Mutations in a minibinder against the toxin HigB-1

The target was HigB-1, a toxin from Actinomycetota, and the sequence used may be one domain of it. The site consisted mostly of helices and loops, with a small contribution from strands, and it mixed hydrophobic and charged side chains.

Target sequence: MIISFRHTGLEALYRDNSKKGVQPAHAAKLIRILGLLDIAQTPADLAIPAFRTHELRGNLAGYFSIWVNGNWRVTFRFVGQDVELVDYQDYH

Starting binder, 85 residues: QSIKFQLLLIAAFYADVRDEPSMIEDEESKKMYEETKEFFEKNKLDPDDSEKMMKLYENNKDARKFFNKVMLFLKKLAKEYYEKQ

Co-folded model of the target and the binder:
């Protein structure tokens, strides 16, 4: 289950179905990603090649990245079976 | 993992490959995508409508058989992806 967000626009998409804080072209994929993150229990559940899911290193060790489009990523961390600090960023 | 979760994975696979085909390169994944695309089109499924997929899964034996085939393929693909990390 998702328990916290870093990105307020993505949180509004999750809680209120408001697309105002995300790019319109990403909204459908972000809804799918949020639906999977809300049910996922382990990082292995998200090991889909199309998501390019991988663990981040260094100062972000323990965080995972899901590819959205171009340079855009959803990042997050597991705490037990929950997902926290969900963010949505352009990684140019 | 629940059937709903598995169907969401199938929908994500279909939608993501449809929108950017270059993300898969192997022939086995291309073939599975084409079969999934044909199935979605035949049954008028929308990858953004998980309830219709669940209803079809619950009520149609041939749909369950096909969805289970895709689920097994995606599980195999995920295992291979992890082994290369």
């Amino acid at each position: 289950m998702i328990i916290s967000f870093r990105h307020t626009g993505l949180e509004a998409l999750y809680r209120d179905n408001s697309k105002k804080g995300v790019q319109p072209a990403h909204a459908a994929k972000l809804i799918r990603i949020l639906g999977l993150l809300d049910i996922a229990q382990t990082p292995a559940d998200l090991a889909i090649p199309a998501f390019r899911t991988h663990e981040l290193r260094g100062n972000l060790a323990g965080y995972f990245s899901i590819w959205v489009n171009g340079n855009w990523r959803v990042t997050f961390r597991f705490v037990g079976q929950d997902v926290e600090l969900v963010d949505y960023q352009d990684y140019h | 993992q629940s059937i709903k979760f598995q169907l969401l994975l199938i929908a994500a696979f279909y939608a993501d490959v449809r929108d950017e085909p270059s993300m898969i390169e192997d022939e086995e994944s291309k073939k599975m995508y084409e079969e999934t695309k044909e199935f979605f089109e035949k049954n008028k499924l929308d990858p953004d409508d998980s309830e219709k997929m669940m209803k079809l899964y619950e009520n149609n034996k041939d749909a369950r058989k096909f969805f289970n085939k895709v689920m097994l393929f995606l599980k195999k693909l995920a295992k291979e992806y992890y082994e290369k990390q």

All structures and outcomes here were computed, and none was measured. Each trial was made on the running best and compared with it.

Trial 1 was Ala15→Glu, in the binder's first helix, where alanine rested against target Arg32. The prediction was a regression from the starting design, which stayed the running best. The variant could not be placed reliably, so contacts cannot explain the result, though an acid may fit poorly beside binder Asp16.

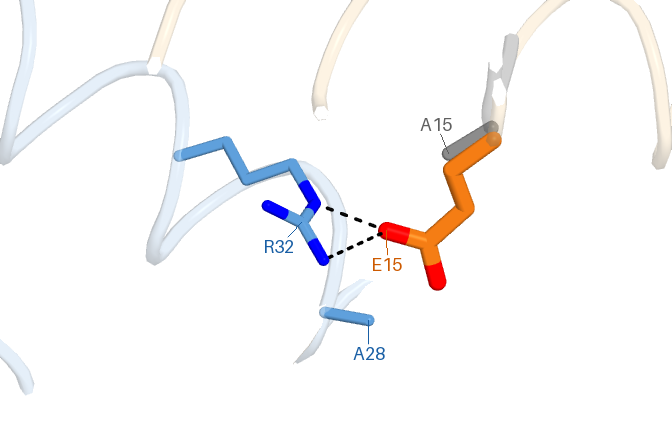
Ala15→Glu near target Ala28 and Arg32, with the old side chain gray, the new one orange and target residues blue. Each close-up shows one of several predicted models, with close polar atoms joined by dashes; the text counts only contacts that most of the models share.

Trial 2 was Gln1→Tyr + Asp48→Gln, both in binder loops. Gln1 hydrogen-bonded to target Asp45, and Asp48 formed a salt bridge with target Arg32. Following these mutations, the complex was predicted to be less stable, and both were dropped. No dependable binding geometry emerged, and this trial alone could not apportion the blame.

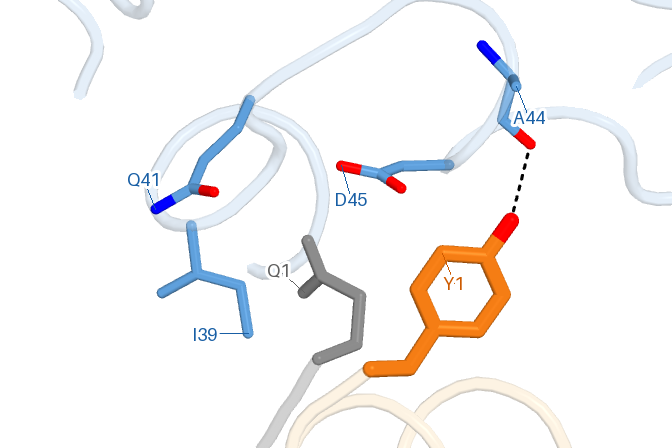
Gln1→Tyr with target Ile39, Gln41, Ala44 and Asp45.

Trial 3, Met23→Ala, shortened a binder loop residue that lay against target Ala50 and Trp67. It left the design a stronger predicted binder and was carried forward. Ala23 kept only the Ala50 contact, and binder Ile24 reached target Pro49, while contacts with target Ala40 and Ala47 were lost elsewhere. The smaller side chain may have let the loop settle closer.

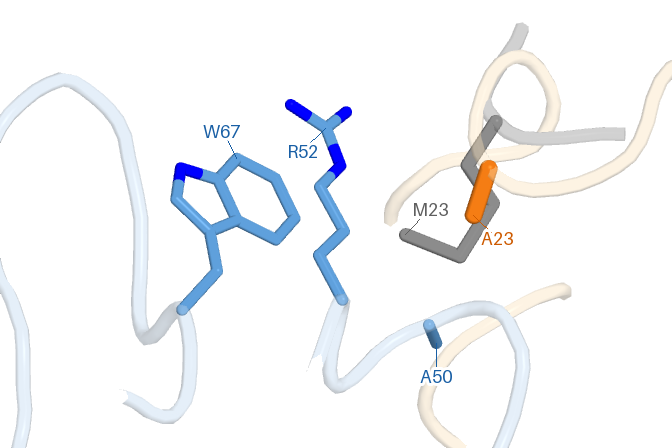
Met23→Ala with target Ala50, Arg52 and Trp67.

Trial 4 was Tyr82→Trp, in the binder's fourth helix, where the tyrosine had no consistent target contact in the running best. For predicted binding, it was highly beneficial, and it was kept. Trp82 lay against target Pro43, Ala44, Ala47, Thr53 and Phe64. The larger indole ring probably covered a mostly nonpolar patch that tyrosine had left exposed.

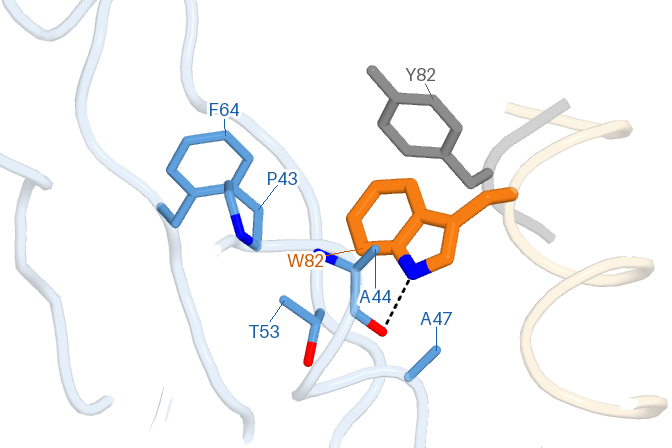
Tyr82→Trp with target Pro43, Ala44, Ala47, Thr53 and Phe64.

Trial 5, Leu77→Ala, changed a fourth-helix residue that touched target Pro49. Judged against the running best, the variant's modelled hold was looser, so leucine stayed. Ala77 only grazed Pro49, and binder Lys4, Leu8 and Tyr81 lost contacts, although Ala78 gained one. Leucine's reach likely helped seat this helix on the proline ring.

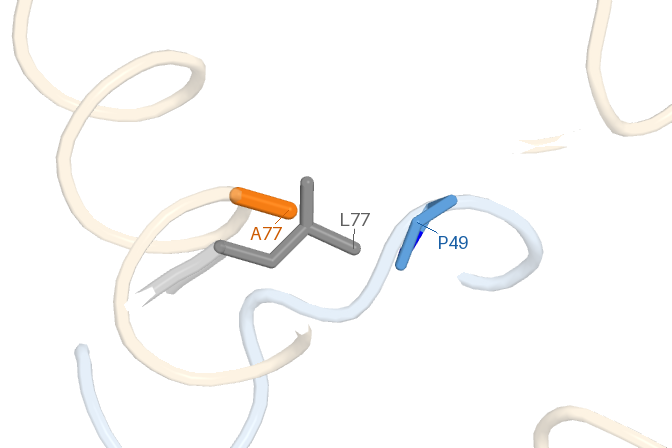
Leu77→Ala with target Pro49.

Trial 6, Gln1→Ile, replaced the binder's N-terminal hydrogen-bond partner for target Asp45. It was computed as a large regression from the running best and was discarded. Ile1 merely brushed target Gln41 and Asp45, and binder Asp16 came away from target Lys29. Isoleucine's side chain cannot hydrogen-bond, and its branch near the backbone may also have prevented close packing.

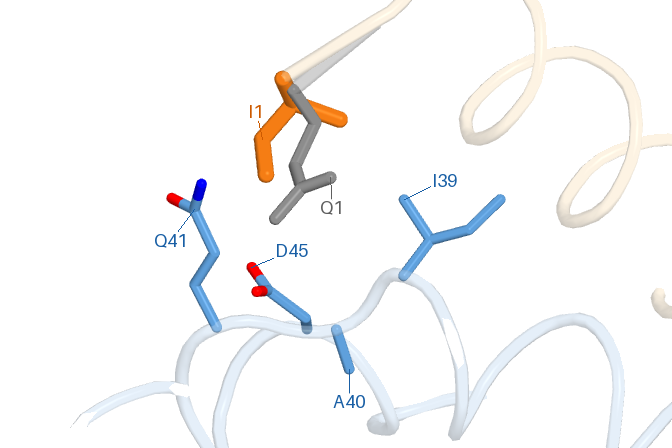
Gln1→Ile with target Ile39, Ala40, Gln41 and Asp45.

Trial 7 was Glu20→Asp, at a binder loop position resting on target Trp67. Following this mutation, the modelled complex was more stable, and the variant became the running best. Asp20 retained the Trp67 contact and added a salt bridge to target Arg52. Since the charge was unchanged, the shorter side chain probably positioned the carboxylate better.

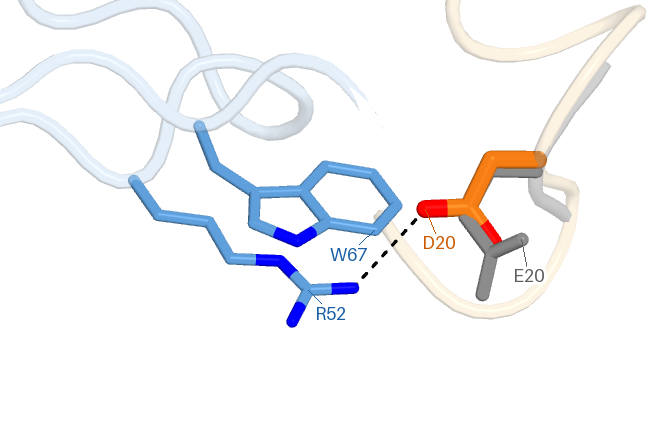
Glu20→Asp with target Arg52 and Trp67.

Trial 8, Ala78→Tyr, enlarged a fourth-helix residue that lightly touched target Ala44 and Ala47. It left the design a much weaker predicted binder and was rejected. There was no trustworthy complex to inspect, but a ring may simply not fit where this helix passes so near the target.

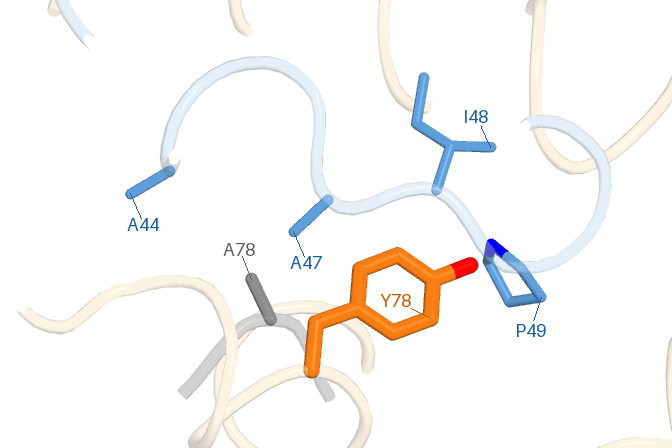
Ala78→Tyr with target Ala44, Ala47, Ile48 and Pro49.

Trial 9 was Phe5→Leu, in the first helix, where the ring spanned target Leu36, Ile39, Ala40 and Asp45. For predicted binding, this was very harmful, and phenylalanine stayed. Leu5 reached only Ile39 and Asp45, while binder Lys4 lost target Ile39 and binder Asp20 lost target Trp67. Covering this surface apparently took a broad side chain as well as a hydrophobic one.

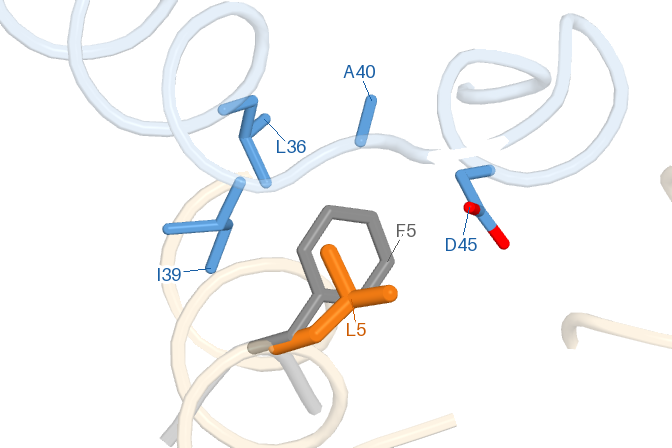
Phe5→Leu with target Leu36, Ile39, Ala40 and Asp45.

Trial 10, Gln1→Asn + Phe5→Leu, repeated that mutation while shortening the amide bonded to target Asp45. Against the running best, the predicted hold was far looser, and neither was kept. Asn1 scarcely reached Asp45, and Leu5 again missed target Leu36 and Ala40. Phe5→Leu was already very costly alone, so asparagine's share remained unclear.

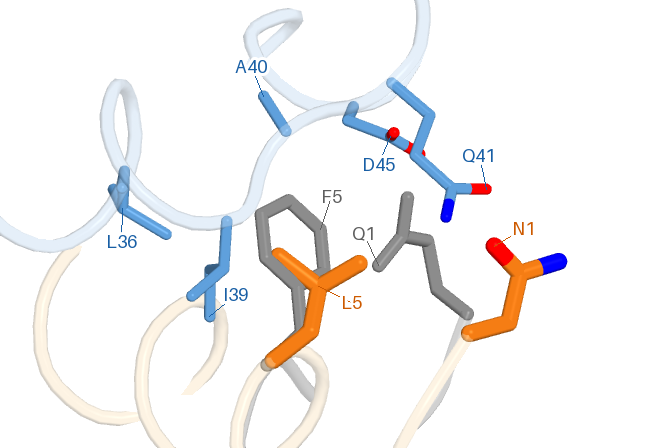
Gln1→Asn + Phe5→Leu with target Leu36, Ile39, Ala40, Gln41 and Asp45.

Trial 11 was Gln6→Tyr + Tyr81→Trp. Binder Gln6, in the first helix, had no lasting target contact, while Tyr81, in the fourth, touched target Thr53 and hydrogen-bonded to its backbone. The pair was a predicted improvement on the running best, and both were carried forward. Trp81 preserved that bond and covered target Pro43, Ala44, Ala47, Thr53 and Phe64, as binder Trp82 gave up Pro43. Among other shifts, binder Gln1 gained a hydrogen bond to the backbone of target Ile39. Tyr6 found no steady partner, making Trp81 the likelier contributor, but neither mutation was tested alone.

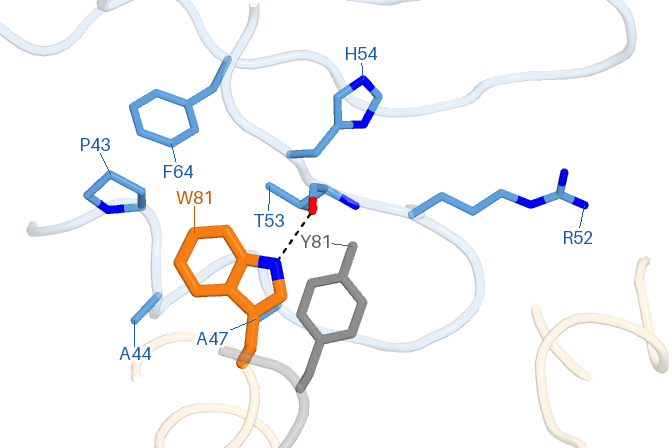
Tyr81→Trp with target Pro43, Ala44, Ala47, Arg52, Thr53, His54 and Phe64.

Trial 12 was Gln1→Leu. By then the glutamine touched target Gln41 and hydrogen-bonded to target Asp45 and the Ile39 backbone. Following the mutation, the complex was predicted to be about equally stable, so glutamine stayed. Leu1 lost the bonds but lay against Gln41 and Asp45, and binder Phe5 regained target Ala40. Packing perhaps compensated in a way isoleucine's had not, though the two were tried in different backgrounds.

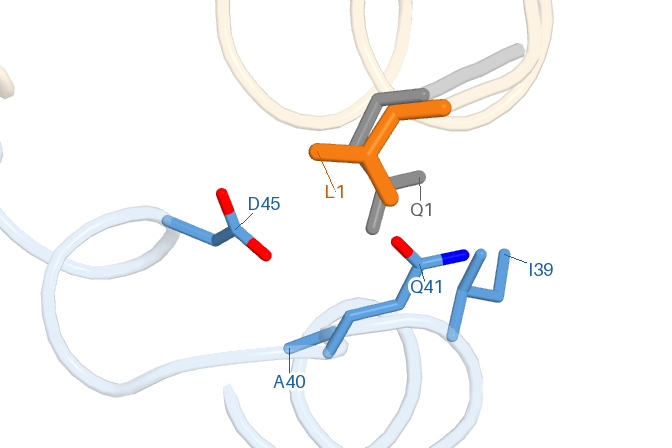
Gln1→Leu with target Ile39, Ala40, Gln41 and Asp45.

Trial 13, Leu8→Met, altered a first-helix contact with target Leu36. It left the design about as good a predicted binder and was not adopted. Met8 lay against target Gly35 and Ile39 instead, apparently trading one nonpolar surface for another of similar value.

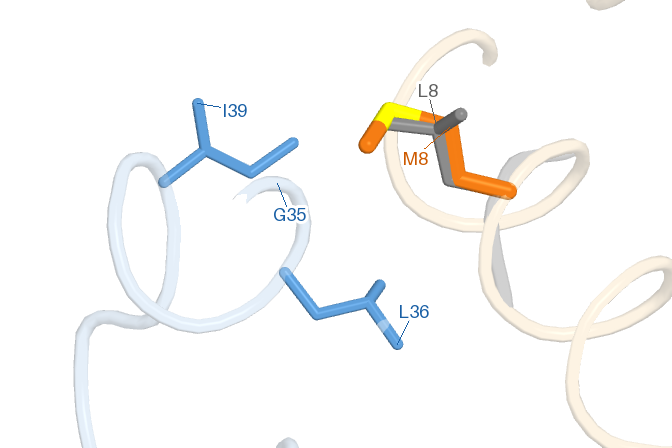
Leu8→Met with target Gly35, Leu36 and Ile39.

Trial 14, Phe5→Ala, removed the binder ring then covering target Leu36, Ile39 and Asp45. For computed binding, it was harmful, and it was dropped. Ala5 touched only Ile39, and binder Gln1 lost target Gln41. As with leucine, reduced coverage was the likely cause.

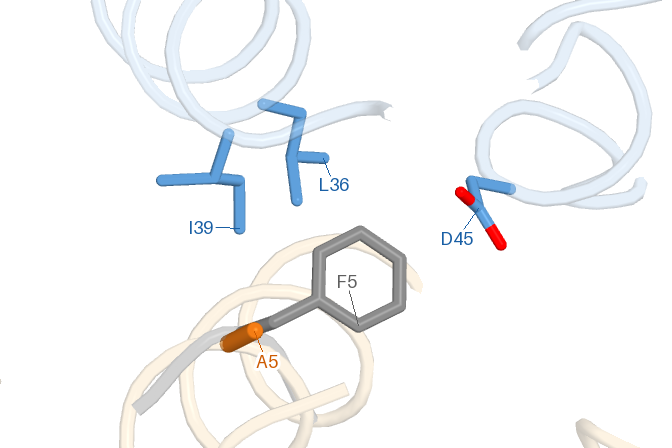
Phe5→Ala with target Leu36, Ile39 and Asp45.

Trial 15, Leu8→Arg, put a charge where the binder's leucine met target Leu36. Judged against the running best, the modelled hold was neither clearly firmer nor looser, and leucine remained. Arg8 lay along target Leu36 and Ile39 and hydrogen-bonded to the backbone of target Gly35, while binder Asp19 gained a salt bridge with target Arg32. Arginine's aliphatic stem probably stood in for leucine.

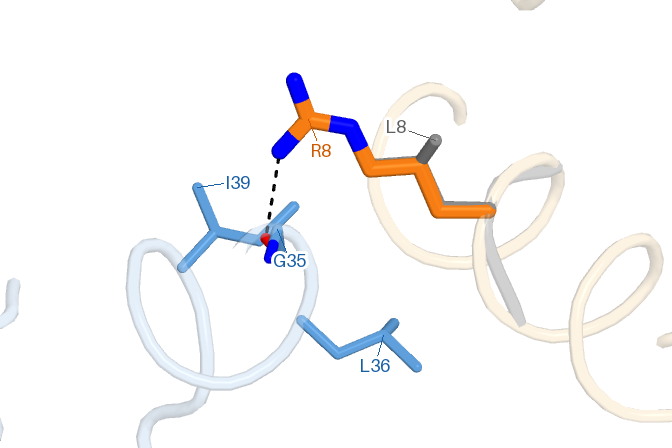
Leu8→Arg with target Gly35, Leu36 and Ile39.

Trial 16, Ala15→Asp, returned to the first-helix alanine against target Arg32. The prediction was a large regression from the running best, so alanine stayed. Asp15 did form a salt bridge with Arg32, which also bonded to the backbone of binder Pro47, but binder Asp16 lost its own bridge to that arginine. An extra acid may have competed with those already there, which would fit the glutamate result too.

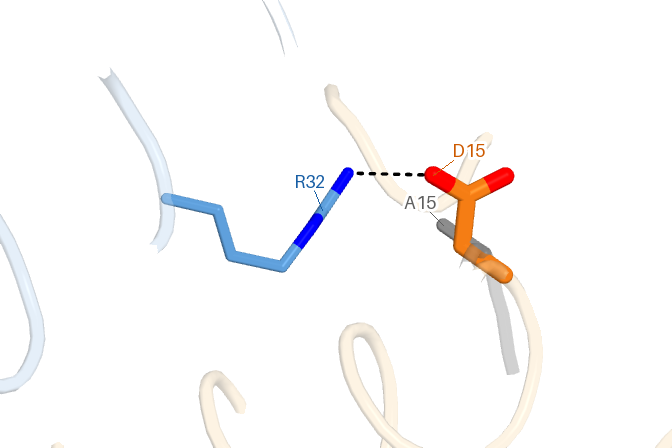
Ala15→Asp with target Arg32.

Trial 17 was Trp82→Val, in the fourth helix, where the tryptophan no longer had a steady target contact. Following this mutation, the modelled complex was about equally stable, and the running best was unchanged. Val82 just skimmed target Ala44. With binder Trp81 occupying the nonpolar patch, the neighboring ring had probably become dispensable.

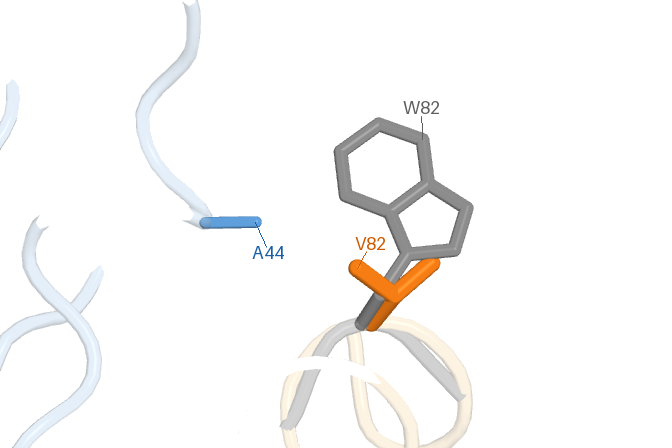
Trp82→Val with target Ala44.

Trial 18 was Ala12→Lys + Asp48→Leu. Binder Ala12, in the first helix, sat against target Phe51, and binder Asp48 paired with target Arg32. The mutations left a much weaker predicted binder and were discarded. The variant had no reliable placement. Lysine may have been too long and too charged beside Phe51, but its effect was not separated from that of Leu48.

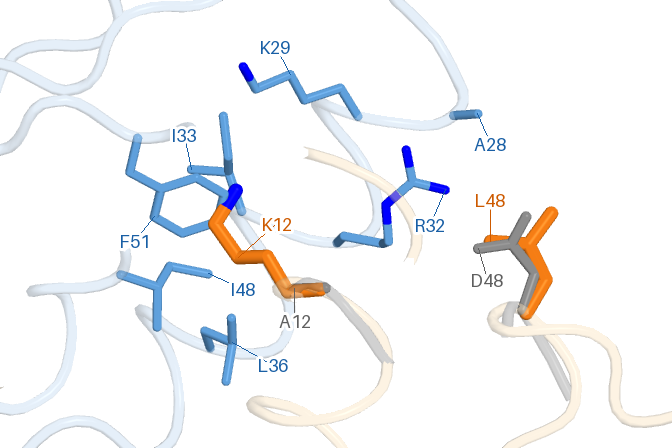
Ala12→Lys + Asp48→Leu laid onto the earlier design's pose, with target Ala28, Lys29, Arg32, Ile33, Leu36, Ile48 and Phe51.

Trial 19, Asp48→Gln, neutralized the binder loop acid that bridged to target Arg32. For predicted binding, it was essentially inconsequential, and aspartate stayed. Gln48 hydrogen-bonded to Arg32 and touched target Ala28, plausibly making up for the salt bridge. This pointed toward Gln1→Tyr as the trouble in trial 2, although the background had changed.

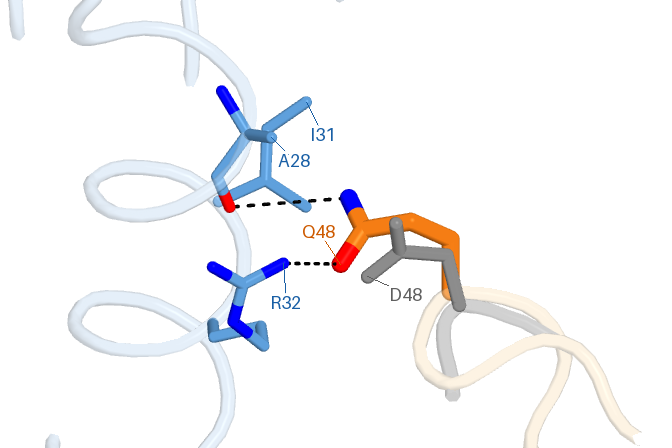
Asp48→Gln with target Ala28, Ile31 and Arg32.

The best design overall was the trial 11 variant, carrying Gln6→Tyr + Glu20→Asp + Met23→Ala + Tyr81→Trp + Tyr82→Trp. Its predicted binding was far better than the start's, and its interface was modelled with confidence.

Final binder: QSIKFYLLLIAAFYADVRDDPSAIEDEESKKMYEETKEFFEKNKLDPDDSEKMMKLYENNKDARKFFNKVMLFLKKLAKEWWEKQ

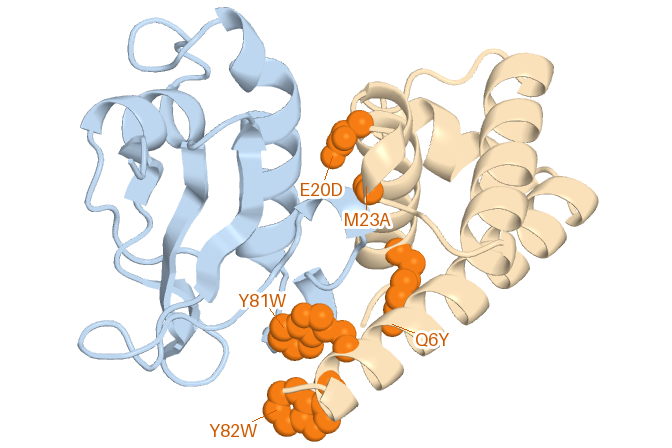
The whole final complex, with the target pale blue, the binder pale orange and side chains that differ from the start as orange spheres.

Taken together, the predictions favored a binder that covered the target's nonpolar surfaces with large side chains: phenylalanine at binder position 5 over target Leu36 and Ile39, leucine at 77 against target Pro49, and a tryptophan on the patch formed by target Pro43, Ala44, Ala47, Thr53 and Phe64. That tryptophan could come from binder position 81 or 82, and one appeared sufficient. In the binder loop, they favored aspartate at 20, facing target Arg52, and a small residue at 23.

Other binder positions allowed some choice. Position 8 accepted leucine, methionine or arginine, position 48 aspartate or glutamine, and position 1 glutamine or leucine. The changes to avoid, by these predictions, were isoleucine at 1, smaller side chains at 5 or 77, a bulky ring at 78, possibly lysine at 12, and an acid at 15, where alanine left binder Asp16 free to pair with target Arg32.